Side-chain replacements in a minibinder against an Ead/Ea22-like protein

The target is an Ead/Ea22-like family protein from Enterobacteriaceae.

Target sequence: MSNIDKQAVQAVADLKAGYTLWHADVEIIQQMALDAVTLLDELEAAEKRIAELEAREVLLPPKAPDNLASCLDGYEKWLIATTFRDTWNSCLAEVVRVNAAAGKGE

Starting binder sequence: SRRLRRAIERMVRPIQRALERIKEVLIGSDNLEEVRRFFAMMREMVRERKEYLGYPELWESLERSVERVLREIEEAHRQ

Modelled complex:
Amino acid sequence: MSNIDKQAVQAVADLKAGYTLWHADVEIIQQMALDAVTLLDELEAAEKRIAELEAREVLLPPKAPDNLASCLDGYEKWLIATTFRDTWNSCLAEVVRVNAAAGKGE
Amino acid sequence: SRRLRRAIERMVRPIQRALERIKEVLIGSDNLEEVRRFFAMMREMVRERKEYLGYPELWESLERSVERVLREIEEAHRQ
């Protein structure tokens, strides 16, 4: 990724007005500018990815479809499908809650 | 994140146990087509979460459990 030496970057940050810049100083400053652009692009891409994930979370149904049990005929079958739906929804509620908290970076 | 991974991991065993209960009931069904539709819905539920939440290895474990239980029901009907 970057070959920037933090000590060299600190030396540039310590420059004062009136100092003459050498060719090597200009190269360090130019590399710092290129790396900053790269970091800003990476930040923008990460922010876009986070926004996309957050939007998908809002649109994603949090629970099993209500009609899951209706595809089975019979009371015992209906009961077992309803029990599965409740189990799934209970487990998924915790996952959704944790996922939302992780998206906020806390 | 580690918390999200752990939350998904905690789903695996309760859902697997629920699938075993489903098998006990549905293995006696005289309508194999309704059973296949029910399991297709469950597979889609898992697939949607795999795509959205990530950690595919965990969701694939659930997917394999759903497929295994259906195969066991189908095999019982052939015997």

All structures and binding changes come from a model's assessment of each variant's interface, and none is measured.

The first step puts leucine in place of the binder's Met42, and the predicted effect is positive. Methionine, on the second helix, touches the target's Phe84, whereas leucine also reaches its Leu68. The branched side chain probably fits better between these nonpolar residues, and it is kept.

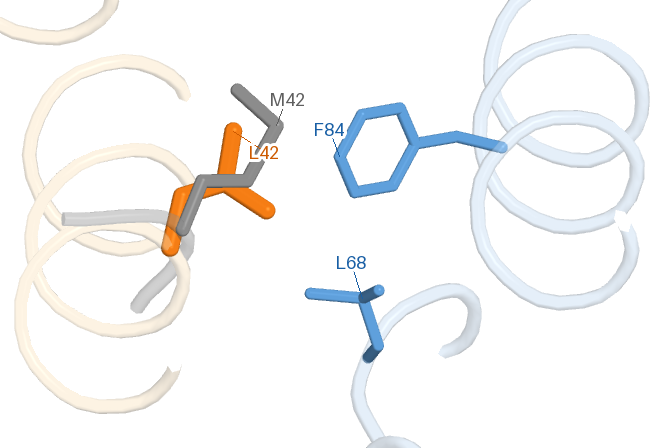
Leucine in place of Met42 beside target Leu68 and Phe84, with the old side chain gray, the new one orange and target residues blue. Each close-up shows one of several predicted models, with close polar atoms joined by dashes; the text counts only contacts that most of the models share.

With phenylalanine in place of Leu26 and tryptophan in place of Met45, the binder scores far below the best design so far. Leu26 lay against the target's Leu72 and Lys77, and Met45 against its Ala64, Pro65, Leu68 and Trp88. The variant cannot be placed reliably, so crowding by either ring is only a possible cause.

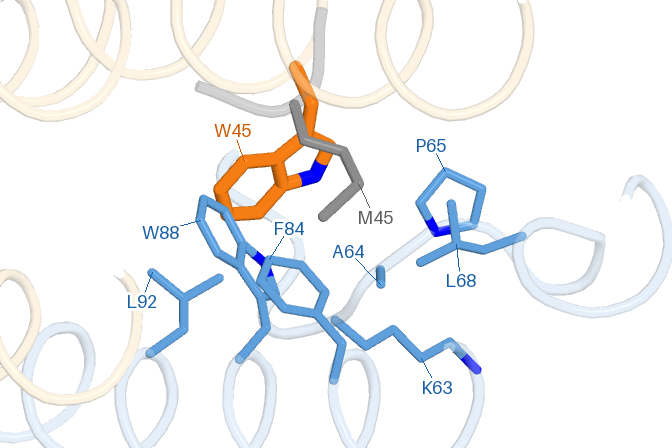
Tryptophan in place of Met45, overlaid on the earlier pose near target Pro65, Leu68 and Trp88.

Methionine in place of Glu34 is predicted to bind worse. The second-helix glutamate touches the target's Leu72, hydrogen bonds to its Asp73 backbone and forms a salt bridge with its Lys77. Methionine merely rests against Lys77, which suggests that the carboxylate matters.

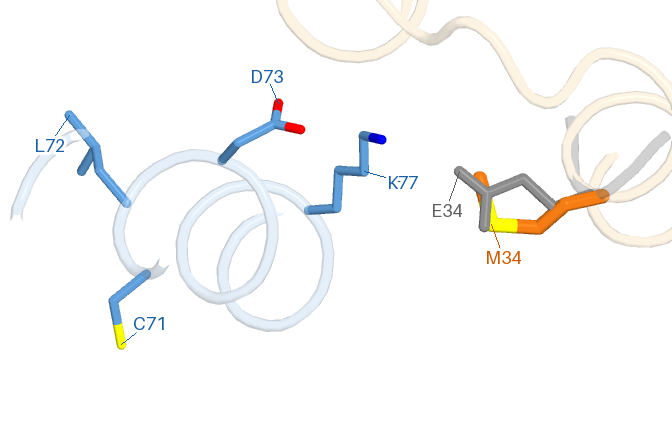
Methionine in place of Glu34, near target Leu72, Asp73 and Lys77.

The modelled interface deteriorates sharply with lysine in place of Leu42 and glutamine in place of Met45. No dependable arrangement emerges. The original side chains together cover the target's Leu68, Phe84 and Trp88, where burying charged or polar groups is probably costly.

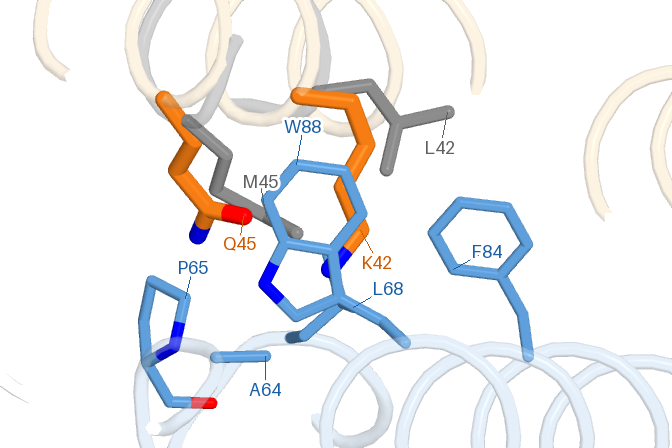
Lysine in place of Leu42 and glutamine in place of Met45, overlaid on the earlier pose near target Leu68, Phe84 and Trp88.

Tyrosine in place of Ile15, with leucine in place of Ile22, has a strongly negative predicted effect. Both first-helix isoleucines meet the target's Phe84, and Ile15 also meets its Thr87 and Trp88. Tyrosine may be too bulky here, but the variant's pose is uncertain and either replacement could be responsible.

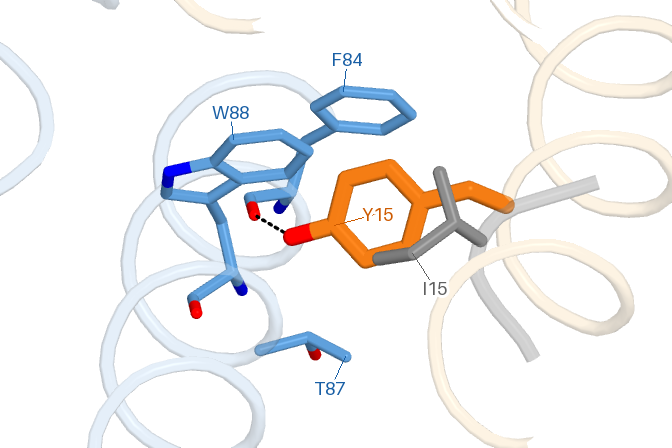
Tyrosine in place of Ile15, near target Phe84, Thr87 and Trp88.

A variant with alanine in place of both Ile15 and Val46 scores below the best design so far. Ala15 retains the target's Phe84 and Trp88 but loses Thr87, while Ala46 only grazes Trp88, which valine contacted fully. The binder's Leu19 also leaves Phe84. Thinner coverage of these rings seems to outweigh contacts gained elsewhere.

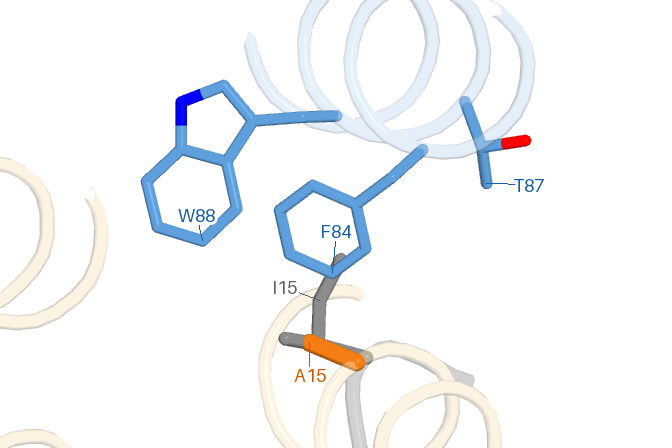
Alanine in place of Ile15, beside target Phe84, Thr87 and Trp88.

With serine in place of Glu34 and arginine in place of Tyr52, the design is predicted to bind far worse. Serine cannot reproduce the salt bridge to the target's Lys77, and arginine puts a charge where the loop tyrosine met its Leu60. Either could contribute, though there is no trustworthy pose to inspect.

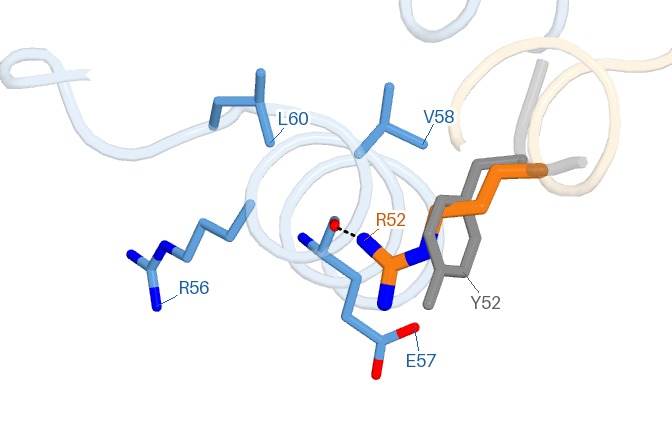
Arginine in place of Tyr52, near target Arg56, Glu57, Val58 and Leu60.

Glutamate in place of Arg3 leaves the prediction essentially unchanged and is not kept. Either side chain only brushes the target's Val98, which may explain why reversing the charge matters little. The binder's Leu53 loses the target's Asn99 without evident cost.

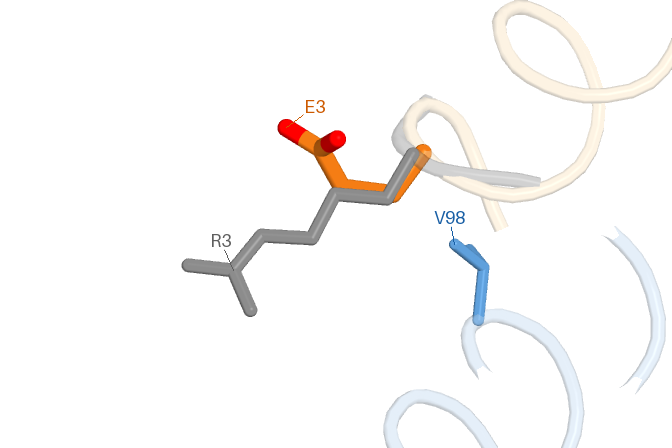
Glutamate in place of Arg3, near target Val98.

Arginine in place of Pro14 and valine in place of Arg49 improve the modelled interface, and both are carried forward. Arg14 touches the target's Cys91 as proline did, and may suit the first helix better. In the loop, Val49 keeps the target's Trp88 and Leu92 but gives up Leu60 and hydrogen bonds to the backbone of Pro61 and Lys63. The binder's Leu62 now reaches Trp88, while its Met11 and Leu53 take over from Ala7 and Ile8 at the target's Val95. Neither replacement can be credited alone.

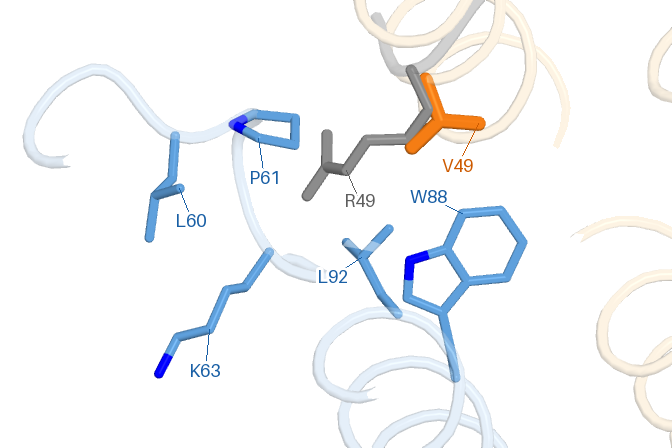
Valine in place of Arg49, with target Leu60, Pro61, Lys63, Trp88 and Leu92.

The predicted effect of glutamate in place of Gln16 and serine in place of Arg47 is neutral, and neither is retained. These positions make no lasting contact with the target before or after, although the binder's Ser29 loses its hydrogen bond to the target's Lys77.

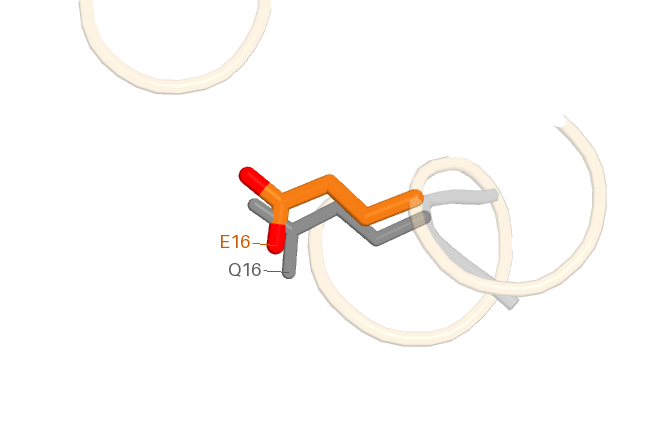
Glutamate in place of Gln16, with no target residue close enough to draw.

With glutamate in place of Val49 and glycine in place of Tyr55, the variant is predicted to bind better and becomes the best design so far. Position 49 lets go of the target's Trp88 and Leu92, and position 55 has no stable contact either way, so their own contacts do not explain the gain. The loop may instead rearrange, since the binder's Leu53 forms a new backbone hydrogen bond with the target's Leu59. The binder's Ile8 also regains the target's Val95, and Arg37 reaches the target's Cys71.

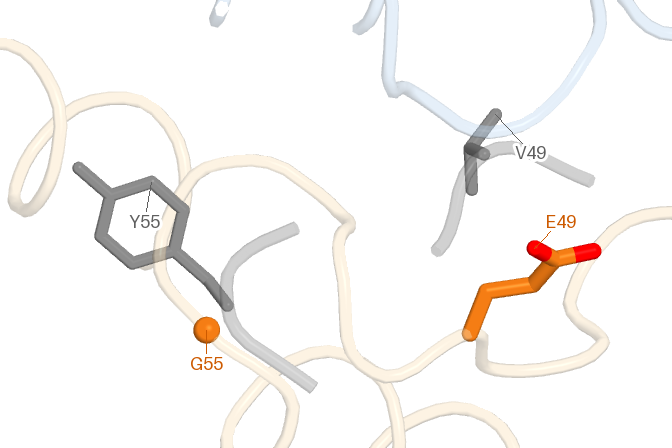
Glutamate in place of Val49 and glycine in place of Tyr55, with the old binder overlaid on the new pose.

Glutamate in place of Arg14 and tyrosine in place of Met45 score far below that design. Glu14 still meets the target's Cys91. Tyr45 adds the target's Pro62 and a hydrogen bond to its Lys63 backbone, but abandons Leu68, while the binder's Ile15 loses the target's Thr87. The ring may disturb the nonpolar fit, though the charge reversal could also contribute.

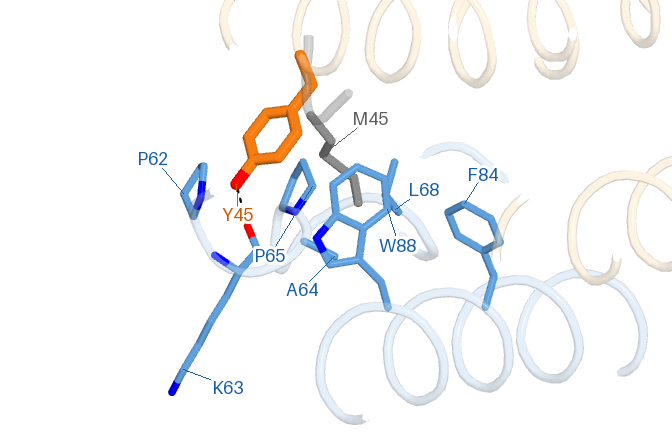
Tyrosine in place of Met45, near target Pro62, Lys63, Leu68 and Trp88.

The modelled interface deteriorates greatly with tryptophan in place of Ile22 and tyrosine in place of Phe38. Trp22 keeps the target's Ile80 but loses Phe84, whereas Tyr38 preserves the contacts with its Leu68, Cys71, Leu72 and Ala81. An oversized indole and a hydroxyl in nonpolar surroundings are both plausible causes.

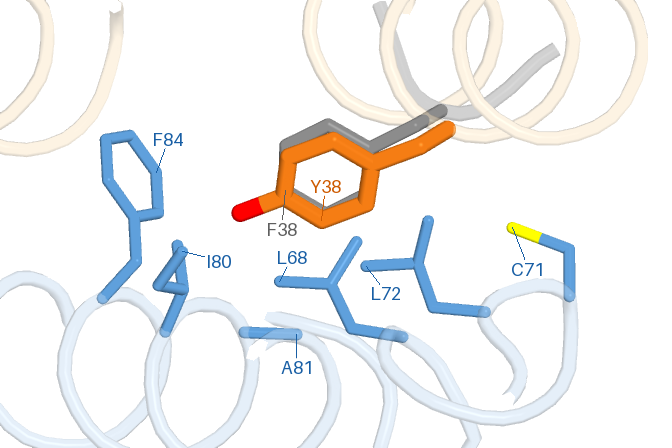
Tyrosine in place of Phe38, among target Leu68, Cys71, Leu72 and Ala81.

For glutamate in place of Arg37 and glycine in place of Leu62, the predicted effect is negative. Position 37 still touches the target's Cys71, but glycine loses leucine's contact with the target's Trp88 and may also loosen the binder's third helix.

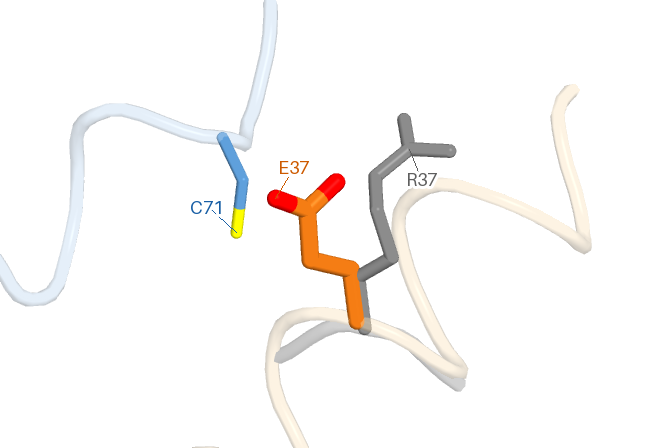
Glutamate in place of Arg37, beside target Cys71.

Glutamate in place of Arg21 and alanine in place of Arg37 score about level with the best design so far and are not adopted. Position 21 skims the target's Ile80 either way, and alanine still reaches its Cys71, so neither arginine appears essential.

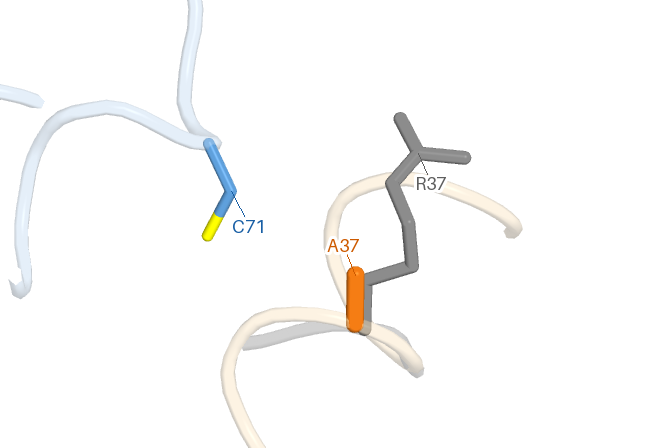
Alanine in place of Arg37, beside target Cys71.

Threonine in place of Ser29 makes little predicted difference, and serine stays. The loop's hydrogen bond to the target's Lys77 disappears, as does the contact between the binder's Leu26 and the target's Leu72, suggesting that both are dispensable.

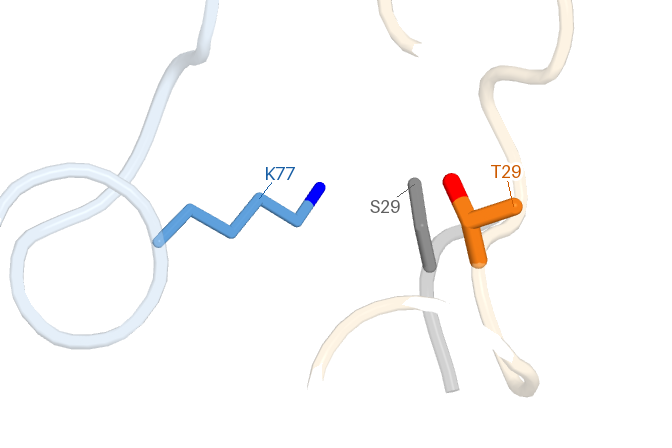
Threonine in place of Ser29, near target Lys77.

The best design overall carries Arg14, Leu42, Glu49 and Gly55. Its interface is modelled with confidence, and it is predicted to bind far better than the starting binder.

Final sequence: SRRLRRAIERMVRRIQRALERIKEVLIGSDNLEEVRRFFAMLREMVREEKEYLGGPELWESLERSVERVLREIEEAHRQ

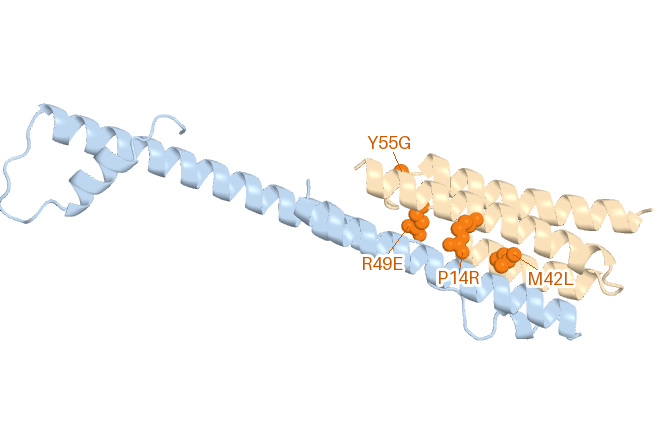
The final complex, with the target pale blue, the binder pale orange and side chains that differ from the start as orange spheres.

The predictions favor moderately sized nonpolar side chains over the target's Leu68, Phe84 and Trp88, supplied by the binder's Met11, Ile15, Ile22, Leu42, Met45, Val46 and Leu62, with Phe38 alongside. Single replacements support leucine at binder position 42 and glutamate at 34, facing the target's Lys77. Paired replacements, less directly, favor arginine at 14 and a loop with Glu49 and Gly55 that pairs with the backbone of the target's Leu59. With the same caution, the predictions disfavor large aromatic rings at binder positions 15, 22 and 45, polar groups at 38, 42 and 45, and very small residues at 15, 46 and 62.